The target is L-dopachrome isomerase from Psoroptidia, possibly just one domain of the protein. Its site is a helical surface with an adjoining loop, which a 65-residue minibinder meets mainly through its second helix.

Target sequence: MPLLQIFTNISRQEIPKNFGPTLASVLIGSLRNKPIESISIQITSDQYISLGSNDDEPSAIVYLRSIGSMDLDDNRKTVRSVTDFIHSKIGIKTDNIRMVLQNHSIDTIGKGGILACDSLK

Starting binder sequence: GFEEFTEAIYEMDDDELQEFYVKLILYLDDHDLLDEVKIKGYDFKSDEEFKQAMEKMLEIELENQ

Backbone model:
């Protein structure tokens, strides 16, 4: 169950309709064996962000948390795909997009009050 | 032609194919076609829906000539 969070200093009005569902379609290209229905996307706009000394350009900080599909080759594809999508859809320079990828075990992610490890039983 | 395009897709390495996939998703979204194409999974080279998405893109490009 992948969880992607984007924090950005652009305004809510600049985020296109269907941004989340379209990004989910991008993610399934690199997140092996993750059905699109399992992907959750959150974007939080109008945030203050500084990247080093730069605090006045469009920017984003991205966190992706997933169970598996995060070996080095997977992460290369995911980082590039998500970065290119954000740049294309909301105009943030790729150098101003920072991304963290966190691989989780099945005992640290839950849905509907049930851990992933308990859903597989 | 379409056959030559399909052969080029099958000769792409994984990096090239991932770049193409992202561009295809952006193209379909820009034409309001993404909901009509039900790409379902990671192994999209063998995915019938991926092949149909490519065909849809090519149909649009041919109509715009």
């Amino acid at each position: 169950m992948p969880l992607l969070q984007i924090f950005t200093n652009i305004s809510r009005q600049e985020i296109p309709k269907n941004f989340g569902p379209t990004l989910a379609s991008v993610l399934i290209g690199s997140l092996r064996n993750k059905p699109i229905e399992s992907i959750s996307i959150q974007i939080t706009s109008d945030q203050y962000i500084s990247l080093g000394s730069n605090d006045d350009e469009p920017s984003a900080i991205v966190y992706l948390r997933s169970i598996g599909s995060m070996d080095l080759d997977d992460n290369r594809k995911t980082v590039r795909s998500v970065t290119d999508f954000i740049h294309s859809k909301i105009g943030i320079k790729t150098d101003n997009i920072r991304m963290v990828l966190q691989n989780h075990s099945i005992d640290t992610i839950g849905k509907g009050g049930i851990l992933a490890c308990d859903s597989l039983k | 032609g379409f056959e030559e395009f399909t052969e080029a897709i099958y000769e792409m390495d994984d990096d090239e194919l991932q770049e193409f996939y992202v561009k295809l998703i952006l193209y379909l979204d820009d034409h309001d076609l993404l909901d009509e194409v039900k790409i379902k999974g990671y192994d999209f080279k063998s995915d019938e829906e991926f092949k149909q998405a490519m065909e849809k893109m090519l149909e649009i490009e041919l109509e715009n000539q």

None of these binders has been made or assayed; all structures and effects on binding are predictions. Each candidate carries swaps in the binder and is compared with the reference, the best design so far.

What follows from Glu19→Asp + Asp29→Gly, when Glu19 forms a salt bridge with target Arg80, and Asp29 pairs with target Lys89 and hydrogen-bonds to target Thr22? The candidate ranks worse than the starting design. It cannot be placed reliably on the target. Shortening one acid and removing the other may disrupt both charge pairs, and glycine may loosen the helix.

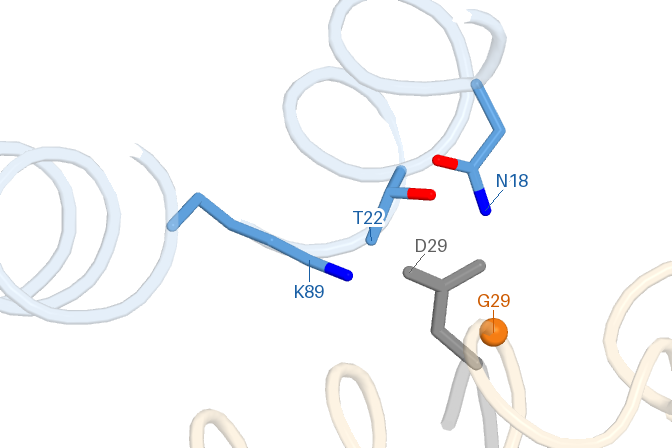
Asp29→Gly, with the old side chain gray, the new residue orange, and target Asn18, Thr22 and Lys89 blue. These views use one predicted model apiece and draw its polar contacts as dashes; the text follows the consensus of the predictions, so the two can differ.

How does Ile25→Met + Lys40→Arg fare, given that Ile25 rests against target Ser25 and Val26 while Lys40, in a loop, grazes target Ile28? It underperforms in silico. No dependable binding mode emerges. Flexible methionine may fit less snugly than isoleucine, though neither swap is tested alone.

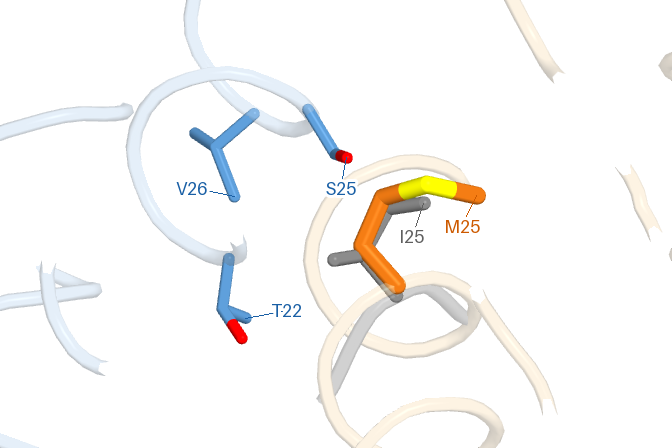
Ile25→Met beside target Thr22, Ser25 and Val26.

Binder Tyr21 lies over target Val26 and Gly29 and hydrogen-bonds to the backbone of target Ser25, so what does Tyr21→Asp do? This single swap ranks worse. The binder's placement becomes uncertain, plausibly because a short acid cannot cover the flat surface that glycine offers a ring.

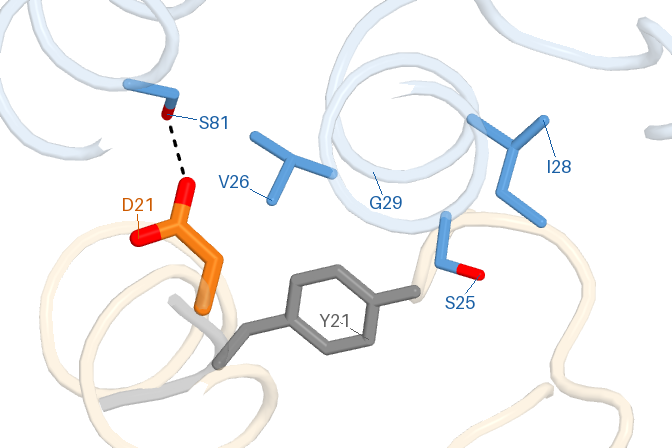
Tyr21→Asp near target Ser25, Val26 and Gly29.

What about Gln18→Arg + Tyr21→His + Asp29→Asn? Gln18 touches target Lys77 and hydrogen-bonds to target Ser81, while Tyr21 and Asp29 make the contacts just described. The trio ranks worse, and its contacts are unclear. Charge repulsion, a smaller ring or a lost salt bridge could each contribute.

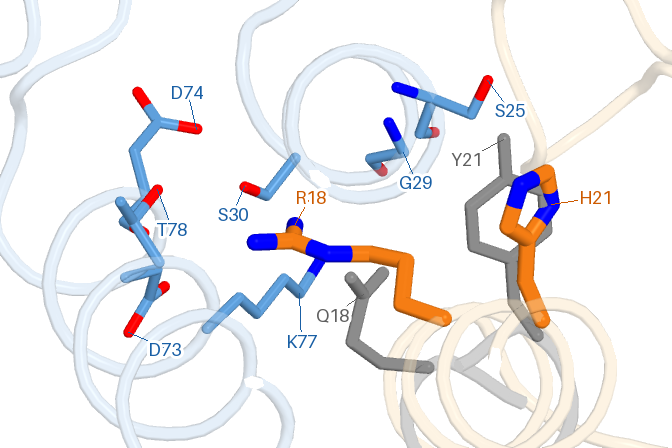
Gln18→Arg + Tyr21→His overlaid on the earlier pose, near target Ser25, Gly29 and Lys77.

Where does Tyr21→Asn + Tyr42→Asp land, replacing the ring over target Val26 and Gly29 and a loop ring against target Arg32? In silico, it underperforms the reference. The complex is poorly defined, perhaps because small polar groups replace two broad packing surfaces.

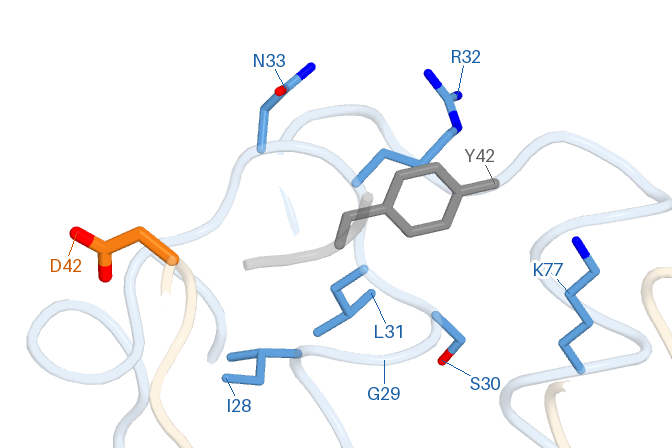
Tyr42→Asp overlaid on the earlier pose, near target Gly29, Arg32 and Asn33.

What comes of Gly41→Gln, at a loop position that only brushes target Ile28? It ranks better and becomes the reference. Gln41 finds no lasting partner, but binder Ile39 now leans on target Ile28. The benefit may be indirect, since replacing glycine restricts a loop's shapes.

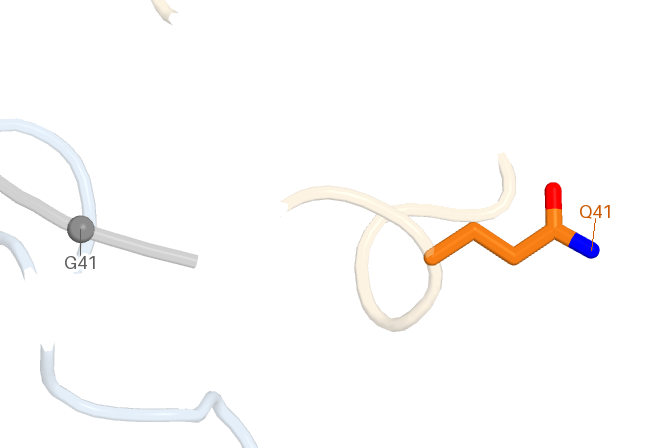
Gly41→Gln, with the old binder overlaid on the new pose and no target residue close enough to draw.

How does Gln18→Glu + Glu19→Gln + Phe44→Arg compare? Here Gln18 meets target Ser30, Lys77 and Ser81, Glu19 pairs with target Arg80, and the loop's Phe44 sits against target Ile28 and Arg32. The candidate ranks far worse. Without a trustworthy pose, the lost charge pair and a new positive charge near target Arg32 are only suspects.

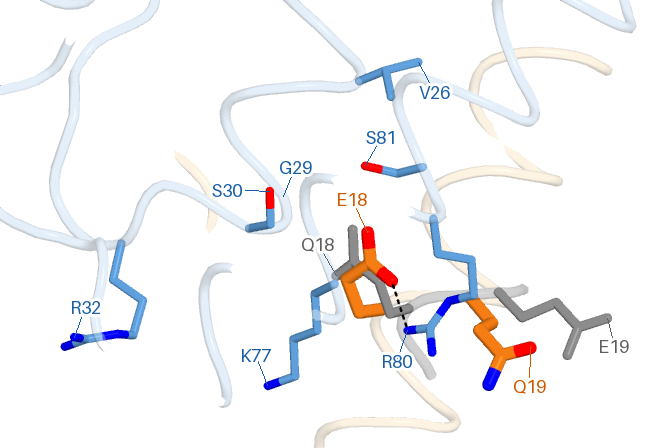
Gln18→Glu + Glu19→Gln beside target Lys77, Arg80 and Ser81.

What happens with Leu26→Ile + Phe44→Ser, where helical Leu26 contacts target Phe85, Ser88 and Lys89, and Phe44 contacts target Ile28 and Arg32? The pair outperforms the reference in silico, and both swaps are kept. Ile26 still reaches target Phe85 and Lys89. Ser44 touches target Arg32 and hydrogen-bonds to target Asn33 through backbone and side chain, while binder Lys40 gains a backbone hydrogen bond with target Ile36. The loop may be settling more closely, although either swap could be responsible.

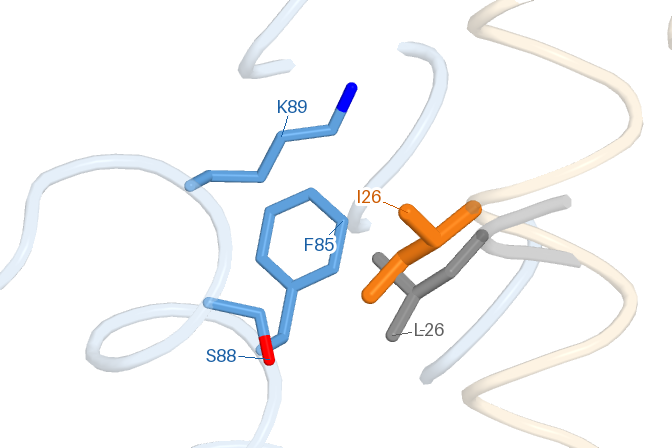
Leu26→Ile beside target Phe85, Ser88 and Lys89.

Binder Gln18 now touches target Lys77 and hydrogen-bonds to target Ser81 and the backbone of target Gly29, so what does Gln18→Asn bring? The result ranks far worse. Asn18 keeps the first two partners but bonds to the backbone of target Lys77 instead, and the binder loop loses hydrogen bonds to target Ile36 and Asn33. The cost may lie in that wider rearrangement.

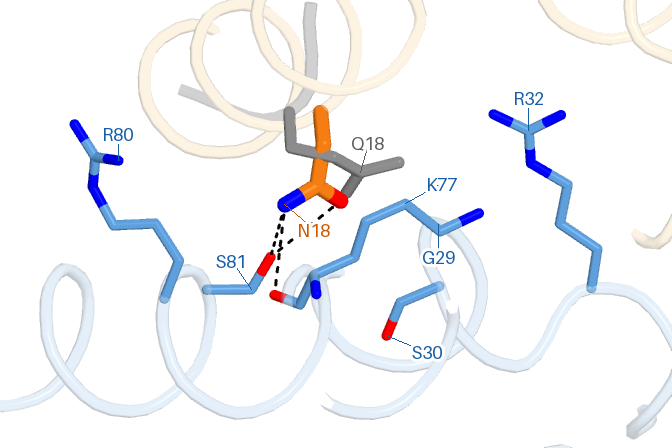
Gln18→Asn among target Gly29, Lys77 and Ser81.

What is the effect of Asp43→Val, whose original loop residue skims target Arg32 and Asn33? It underperforms in silico. Val43 nestles against target Asn33 and Pro35, but binder Lys40 and Gln41 lose their hydrogen bonds to the target backbone, which the added packing apparently fails to offset.

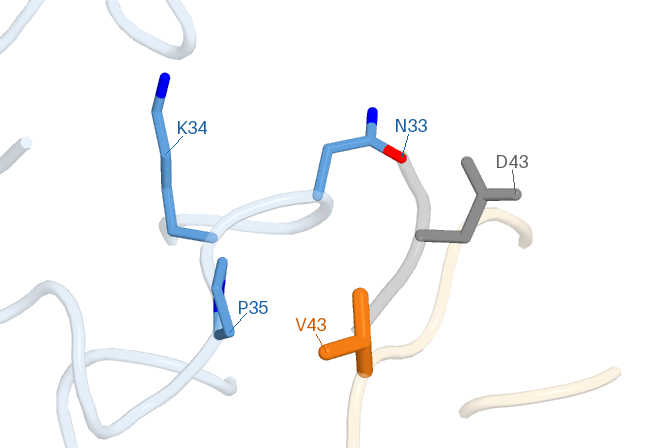
Asp43→Val near target Asn33, Lys34 and Pro35, with the old binder overlaid on the new pose.

How does Tyr21→Glu rank, with the tyrosine still bonded to target Ser25 and covering target Val26 and Gly29? It ranks far worse, with no convincing placement. Like the other replacements here, glutamate probably cannot supply both a broad ring and a far-reaching hydroxyl.

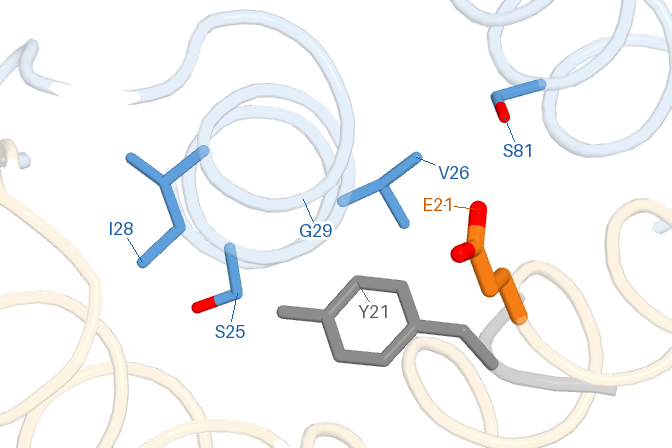
Tyr21→Glu overlaid on the earlier pose, near target Ser25, Val26 and Gly29.

What does Gln18→Asn + Lys40→Glu + Lys45→Asp yield? Gln18 contacts target Gly29, Lys77 and Ser81, Lys40 touches target Ile36 and shares a backbone bond with it, and the loop's Lys45 has no regular partner. This combination ranks better and is the new reference. Asn18 makes the same contacts as when tried alone, but Glu40 now preserves the bond to target Ile36, and binder Asp43's backbone bonds to target Arg32. Because Asn18 alone ranks far worse, the charge reversals appear to make the difference, perhaps by suiting the loop to target Arg32 and Lys34. Their separate roles are unknown.

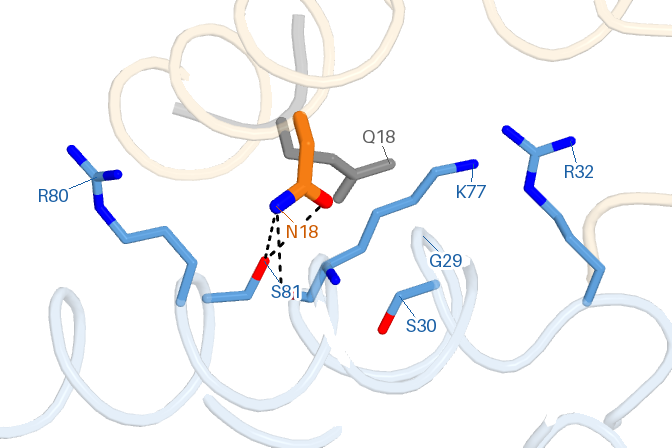
Gln18→Asn near target Gly29, Arg32, Lys77 and Ser81.

Where does Val22→Thr + Ile39→Leu fall, given that helical Val22 rests on target Ser81 and Ile39 on target Ile28? It outperforms the reference in silico and replaces it. Binder Thr22 touches both target Val26 and Ser81, Leu39 makes only glancing contacts, and binder Tyr42 returns to target Arg32. Threonine may suit this partly polar spot, but other contacts are lost and the cause remains unclear.

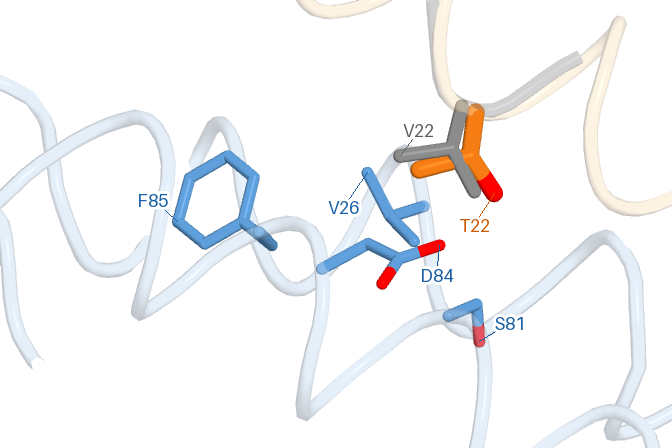
Val22→Thr among target Val26, Ser81, Asp84 and Phe85.

What of Ile26→Gln + Glu40→Phe + Asp47→Trp? Ile26 lies against target Phe85 and Ser88, Glu40 shares its backbone bond with target Ile36, and Asp47, in the third helix, forms a salt bridge with target Arg32. The candidate underperforms by a wide margin in silico. Its pose is unresolved; burying a polar amide and trading acids for bulky rings may both hurt.

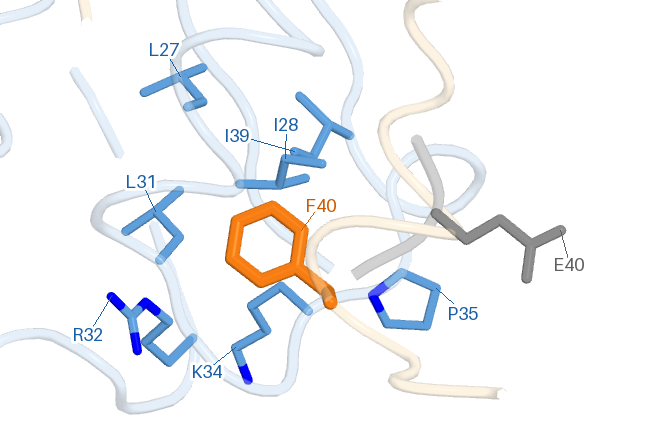
Glu40→Phe overlaid on the earlier pose, near target Ile28, Lys34 and Pro35.

How does Ile26→Val + Asp43→Tyr + Asp47→Phe do, when Ile26 touches target Phe85 and Ser88 and both aspartates engage target Arg32? It ranks far worse. No reliable contacts can be read, but valine may underfill its space, and phenylalanine cannot form the salt bridge.

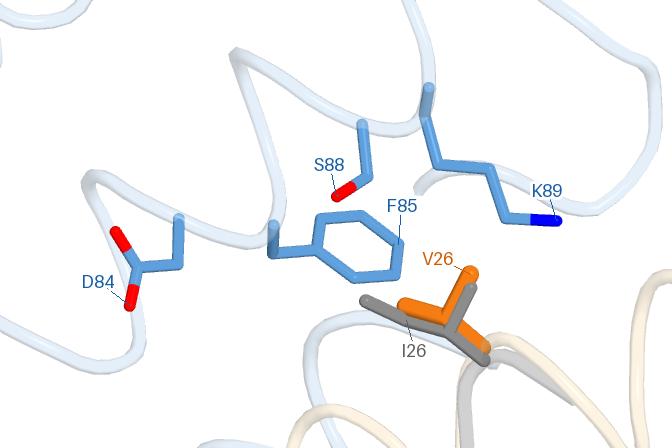
Ile26→Val beside target Phe85, Ser88 and Lys89.

What results from Asp30→Gln + Ser46→Gln, where helical Asp30 pairs with target Lys89 and the loop's Ser46 just reaches target Arg32? The candidate strongly underperforms in silico. Gln30 only grazes target Ser88 and Lys89, while Gln46 stays peripheral. The missing salt bridge is the likelier cause, though it is not isolated.

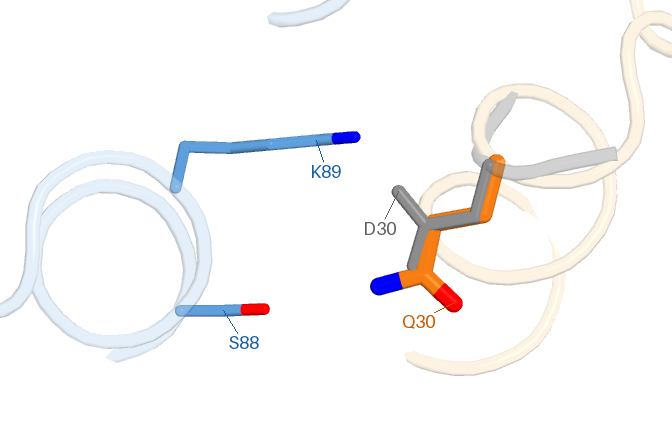
Asp30→Gln beside target Ser88 and Lys89.

The best design overall carries Gln18→Asn + Val22→Thr + Leu26→Ile + Ile39→Leu + Lys40→Glu + Gly41→Gln + Phe44→Ser + Lys45→Asp. It ranks far better than the start, and its interface is predicted with confidence.

Final binder sequence: GFEEFTEAIYEMDDDELNEFYTKLIIYLDDHDLLDEVKLEQYDSDSDEEFKQAMEKMLEIELENQ

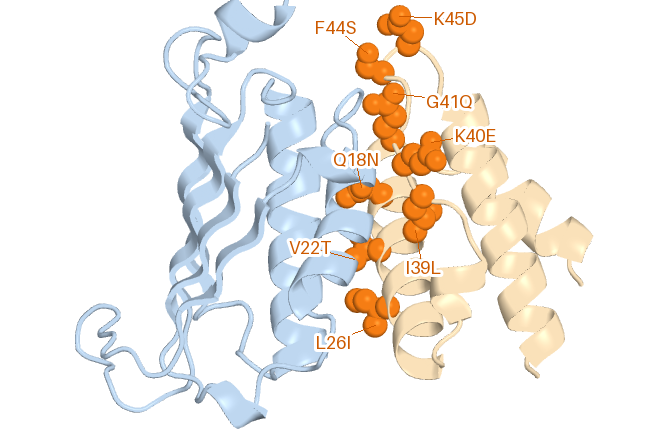
The whole final complex, with the target pale blue, the binder pale orange and side chains that differ from the start as orange spheres.

Against this target, the predictions favor a binder helix with a hydrophobic center: Tyr21 over target Val26 and Gly29, Ile25 against target Ser25 and Val26, and a branched aliphatic residue such as Ile26 on target Phe85. Acids flank it, with Glu19 near target Arg80 and Asp29 and Asp30 at target Lys89. Small Thr22 fits alongside, whereas Asn18 is favored only together with the loop's charge reversals.

They also favor an acidic binder loop that hydrogen-bonds to target Arg32, Asn33 and Ile36, with glutamine at 41, a ring at 42 and a small polar residue at 44, backed by Asp47's salt bridge. They disfavor replacing Tyr21, trading loop hydrogen bonds for hydrophobic contact, and removing the acids that face basic target residues, although that last lesson rests mainly on combined swaps.